User: The target is a tetratricopeptide repeat protein from Enterobacterales.

Target sequence: MMTHFELSTLELEHGNYDLALKAIKEQANEGHPSAIKLLAEIYKHGIGIQKDEAEYRRLLHLIEQPTSH

Starting minibinder: SSERERVMAALRRVVREKMEAASPKYRENFRISAAILLALLREDEDAIEPVARFLEKVEAMSPDEAGENPLDLTVEVLEGVDEIREARAQ

Predicted structure:
Amino acid sequence: MMTHFELSTLELEHGNYDLALKAIKEQANEGHPSAIKLLAEIYKHGIGIQKDEAEYRRLLHLIEQPTSH
Amino acid sequence: SSERERVMAALRRVVREKMEAASPKYRENFRISAAILLALLREDEDAIEPVARFLEKVEAMSPDEAGENPLDLTVEVLEGVDEIREARAQ
């Protein structure tokens, strides 16, 4: 029991978070609004990275003023 | 603490079950949501209730429906954490 729980926890925290953040950034770069919103919230809350109010606001402005490219 | 661990265990279980039953193309979406929400739960007990609500929604969806865009549901969790933190700070 404890061994399975610990392995699952470690796998999710160490590998999956970095891959998840990379994937969110790639989707945000492609202009997907949901990914831009989530990335903004990640910077606002400092989830796994340092809080960054300026980046949060920059990403929100991208949502409010989507450029054709 | 024990409630946080129960919610974390439930999150892993529910996401794995939905991910295994959904089209393989949705597996990365499930992993993204789980990774973010687990990281949040480890740092912030205010996430417990919003994640529990996320799980209720996901459990009520078909596997493919749950996998189409869990990012919006994850944003809702973070918005719920903000509301709880504001209320608790009073």

Advisor: All structures and effects described here are computed predictions, with no binding measurements behind them.

User: What does L38F+V75G do to the binder?

Advisor: The modelled interface deteriorates sharply, so the starting design remains the parent. V75, on binder helix 4, rests against target K37 and L38, whereas glycine only grazes L38. On helix 2, binder F38 keeps target L12 and adds E13. Losing the valine side chain and putting flexible glycine in a helix may be the cost, but this step does not separate the swaps.

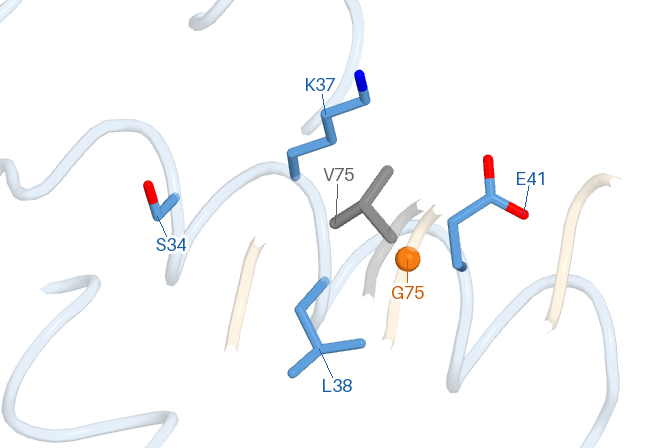
V75G near target S34, K37, L38 and E41, with the old side chain gray, the new residue orange and target residues blue. Each close-up shows one of several predicted models, with close polar atoms joined by dashes; the text follows the consensus of the predictions, so the two can differ.

User: How about V75L+L78K?

Advisor: This pair comes out far behind in the prediction. In the parent, L78 on helix 4 lies against target E41, H45 and I47. The variant cannot be placed reliably on the target, so there are no new contacts to read. Crowding at 75 or a partly buried charge at 78 could be responsible.

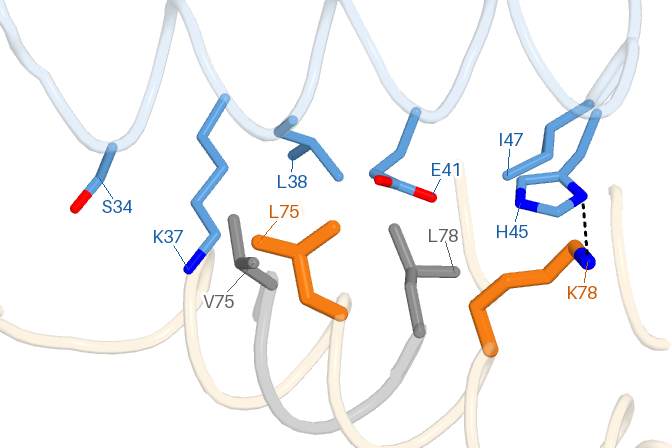
V75L+L78K with target K37, L38, E41, H45 and I47.

User: And M19R+A39K?

Advisor: It is predicted to impair binding. On helix 1, R19 gains a hydrogen bond to target S8, where methionine has no stable partner. On helix 2, K39 keeps alanine's contact with target Y17 and reaches I47. The added contacts do not explain the loss, though placing lysine against hydrophobic residues may carry a penalty.

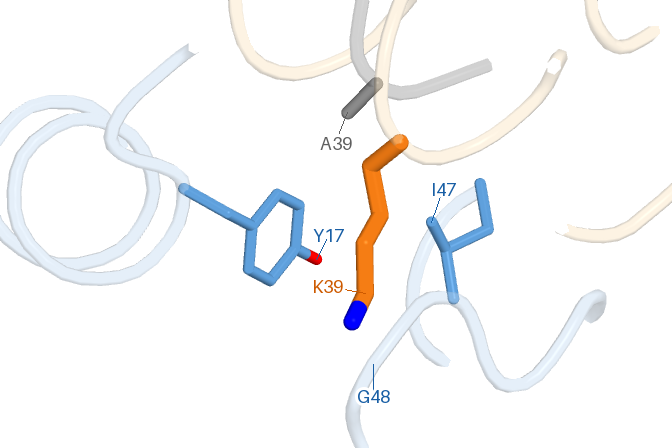
A39K beside target Y17, I47 and G48.

User: What happens with V75F?

Advisor: The swap is predicted to destabilize the complex severely. The ring touches target K37 and E41 but gives up valine's contact with target L38, and binder I36 shifts off target Y17. Phenylalanine is probably too bulky here, changing how the helices sit.

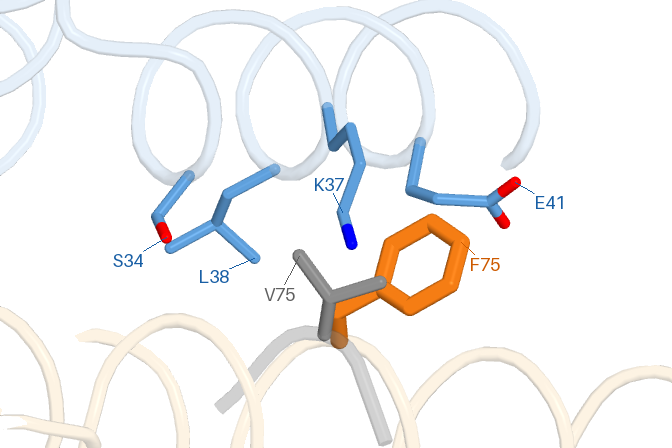
V75F among target S34, K37, L38 and E41.

User: What about L71Q?

Advisor: It comes out behind in the prediction. L71, on helix 4, nestles against target S34, A35 and L38. Glutamine adds a hydrogen bond to target Q27 but loses A35, and the bond apparently does not repay the reduced nonpolar packing.

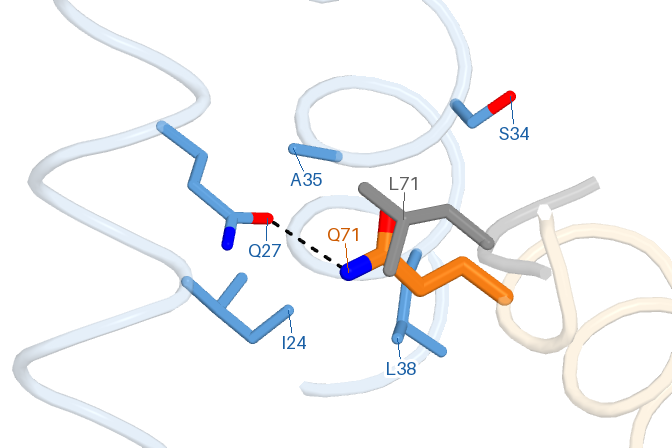
L71Q with target Q27, S34, A35 and L38.

User: And L71Y?

Advisor: Tyrosine is predicted to be tolerated, with no clear gain, so the parent keeps leucine. Y71 also hydrogen-bonds to target Q27, but retains all three of leucine's partners. That fuller packing may be why it fares better than glutamine.

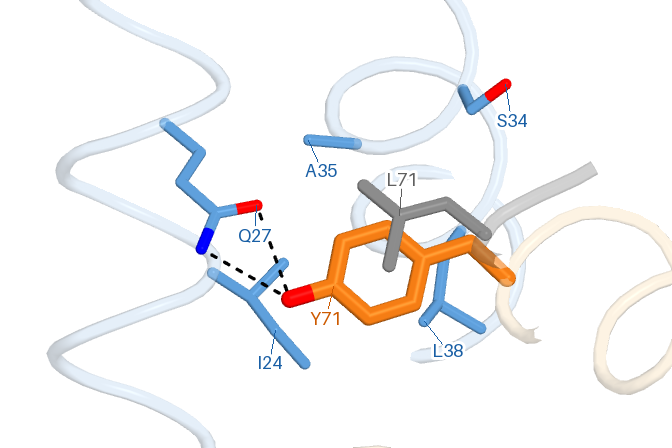
L71Y with target Q27, S34, A35 and L38.

User: What does T74A+V75T do?

Advisor: The modelled interface holds about level, and the parent stays. On helix 4, A74 still meets target L38, suggesting that the threonine hydroxyl is dispensable. T75 only brushes target K37, L38 and E41. Its branched shape resembles valine's, which may explain why the lighter contact is acceptable.

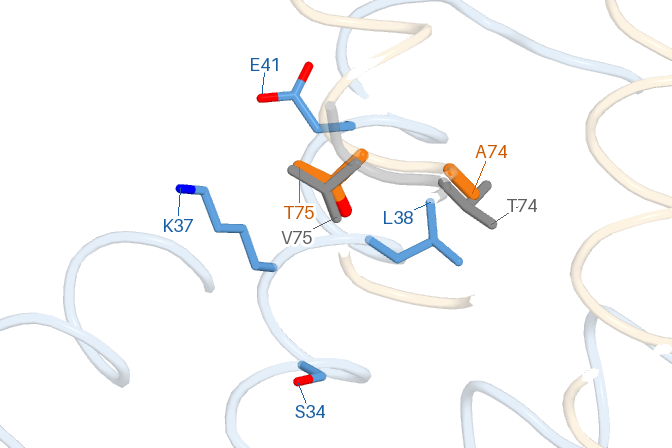
T74A+V75T near target K37, L38 and E41.

User: How does L78F fare?

Advisor: It is predicted to improve binding and becomes the parent. F78 keeps target E41, H45 and I47 and reaches target L38, though the backbone hydrogen bond to H45 disappears. Elsewhere, binder V15 and M19 settle against target L12, with M19 also meeting S8. The ring may fill its site more fully, but the helix 1 contacts could also contribute.

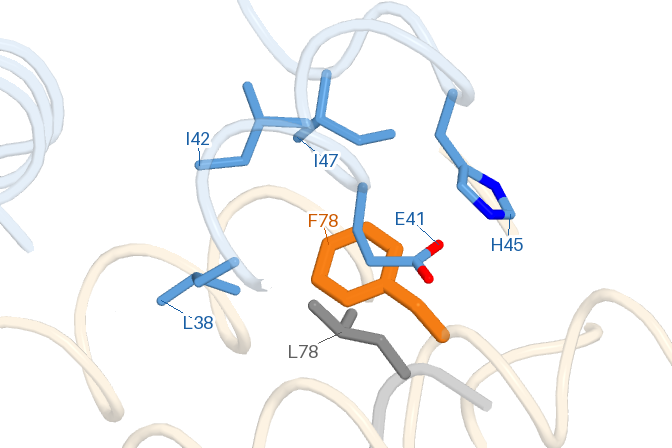
L78F among target L38, E41, I42, H45 and I47.

User: What about A39V+L71K?

Advisor: The prediction is essentially unchanged, so neither swap is kept. V39 retains target Y17 and adds I47. K71 preserves leucine's packing, presumably through its long carbon chain, and hydrogen-bonds to target Q27. Binder R12 gains a salt bridge to target E13 while V15 and R16 lose contacts, so the effects may cancel.

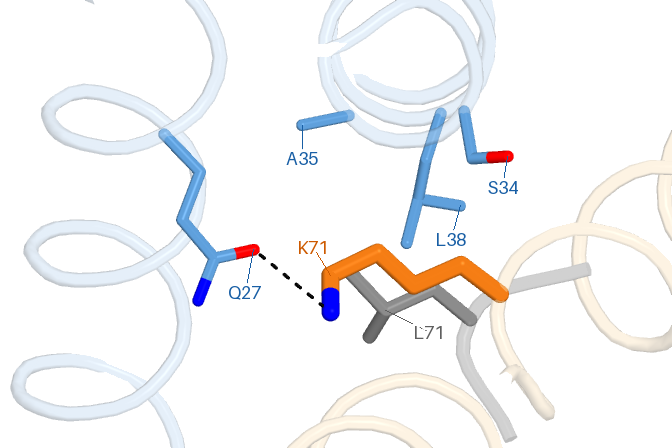
L71K beside target Q27, S34, A35 and L38.

User: And R27E+L71F?

Advisor: This step draws level with the parent in the prediction and is not carried forward. On helix 2, E27 loses arginine's hydrogen bond and packing with target H4. F71 keeps target S34, A35 and L38 and adds Q27, again suggesting room for a ring.

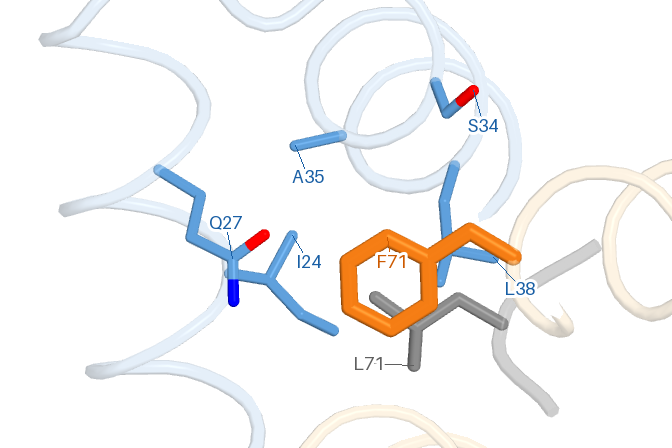
L71F beside target Q27, S34, A35 and L38.

User: What happens with R16K+I36L?

Advisor: The pair is predicted to be highly damaging. On helix 1, R16 lies against target T9 and L12, whereas lysine merely skims L7, and binder V15 and M19 lose their contacts too. On helix 2, L36 keeps target Y17, I24 and I42 and adds L38. Either losing arginine or changing the branching at 36 could unsettle the fit, conservative as both swaps look.

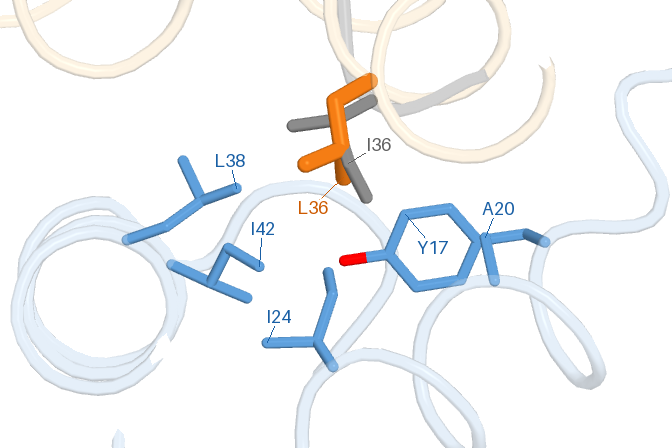
I36L among target Y17, I24, L38 and I42.

User: How about A34E+I36V?

Advisor: The modelled interface improves, and both swaps join L78F in the parent. Their own contacts hardly explain it. On helix 2, E34 loses alanine's faint touch on target L12, and V36 only grazes target Y17, I24, I42 and I47. The binder may be settling differently: its R12 forms a salt bridge with target E13, A35 meets target N16 and R42 meets target L10, while V15 and R16 each lose a contact.

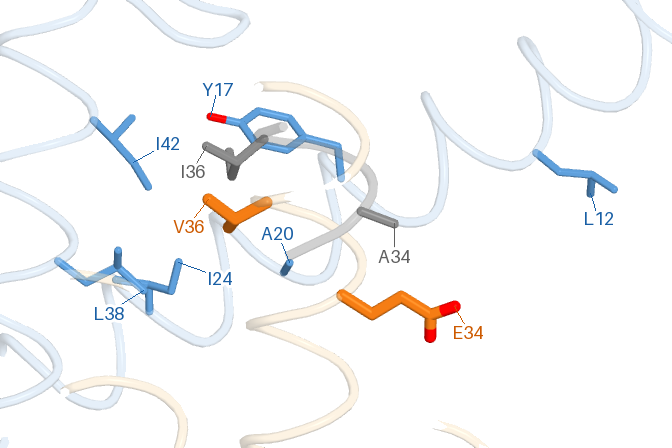
A34E+I36V with target L12, Y17, I24 and I42.

User: What does F78L do on this parent?

Advisor: The reversal is predicted to be neutral, so F78 stays. Leucine gives up target L38 but recovers the backbone hydrogen bond to target H45, which binder V81 also touches again. Phenylalanine's earlier advantage therefore seems to depend on the rest of the design.

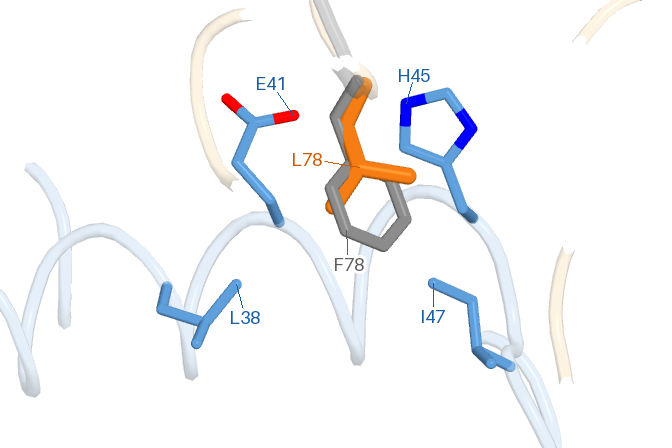
F78L among target L38, E41, H45 and I47.

User: And L40F?

Advisor: Predicted binding stays about the same, and leucine remains. L40, on helix 2, contacts target I47. The ring keeps that and adds target H45, while binder F78 picks up target I42. There appears to be space here, but little reward for filling it.

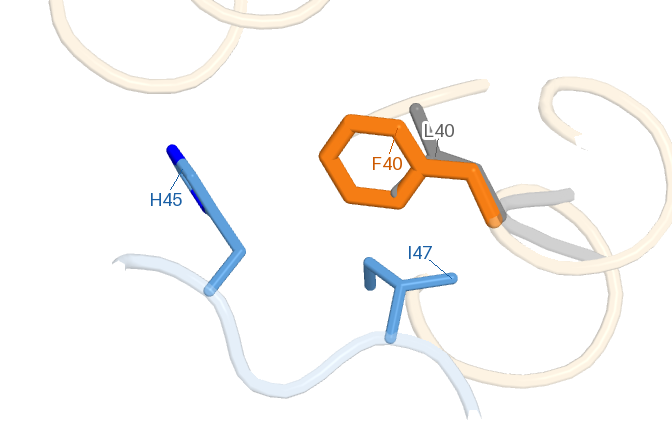
L40F beside target H45 and I47.

User: What about R42L?

Advisor: It is predicted to be tolerated, without displacing the parent. R42, on helix 2, leans on target L10 and forms a salt bridge with E13, whereas leucine simply rests against E13. That bridge seems dispensable, perhaps because binder R12 also pairs with the same glutamate.

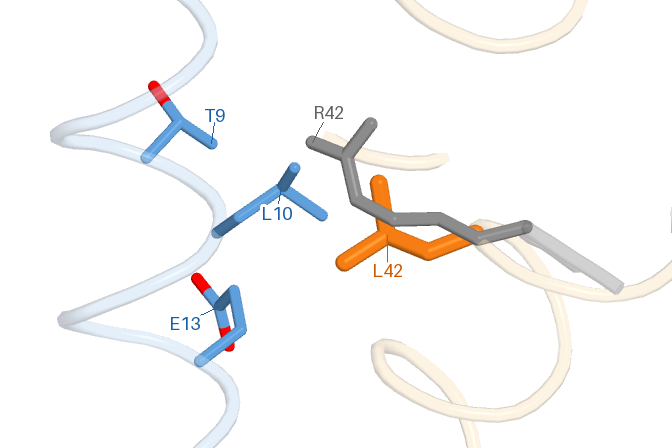
R42L near target T9, L10 and E13.

User: How does V36I fare?

Advisor: It comes out about even in the prediction, so V36 stays. Isoleucine restores firmer contact with target Y17, I24 and I42, and binder E28 gains a hydrogen bond to target Q27. Since undoing I36V costs little, A34E is the likelier source of that pair's gain, although E34 has no lasting contact with the target.

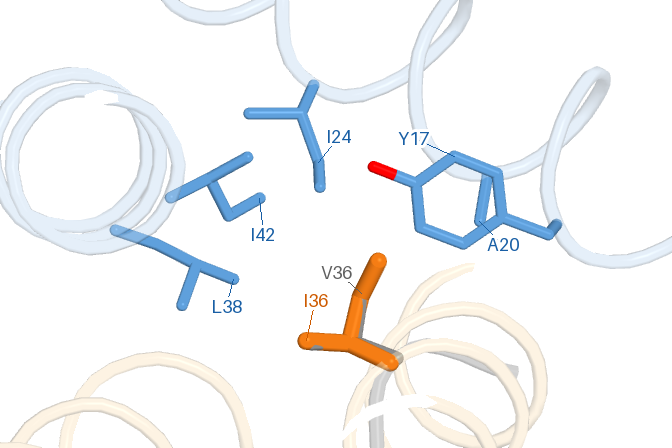
V36I among target Y17, I24 and I42.

User: Which design is best overall?

Advisor: The one carrying A34E+I36V+L78F, which comes out ahead of the start in the prediction and has a confidently modelled interface.

Final sequence: SSERERVMAALRRVVREKMEAASPKYRENFRISEAVLLALLREDEDAIEPVARFLEKVEAMSPDEAGENPLDLTVEVFEGVDEIREARAQ

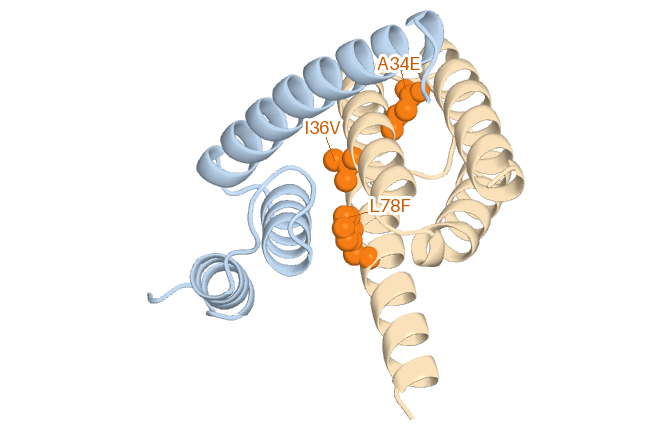
The whole final complex, with the target pale blue, the binder pale orange and the side chains of A34E+I36V+L78F as orange spheres.

User: What does this target want from a binder?

Advisor: The predictions favor a largely hydrophobic face built from binder helices 2 and 4. On helix 2, I32 covers target A20, A23 and I24, A39 meets target Y17, and leucine or phenylalanine at 40 meets target I47. Valine or isoleucine suits position 36, and alanine or valine appears to suit 39. Glutamate seems helpful at 34, probably indirectly.

On helix 4, position 71 favors a side chain that spans target S34, A35 and L38, as leucine, tyrosine, phenylalanine and lysine do. Position 75 favors a small branched residue, valine or threonine. Position 78 favors phenylalanine or leucine against target E41, H45 and I47. Polar links surround this core, including binder R12 to target E13, binder D72 to target S34, and binder D82 to target K44 and H45, though no swap tests these three.

The predictions argue most directly against phenylalanine at 75 and glutamine at 71. Glycine or leucine at 75, lysine at 39 or 78, and R16K+I36L also look best avoided, but that evidence comes from paired swaps, where either partner could be to blame.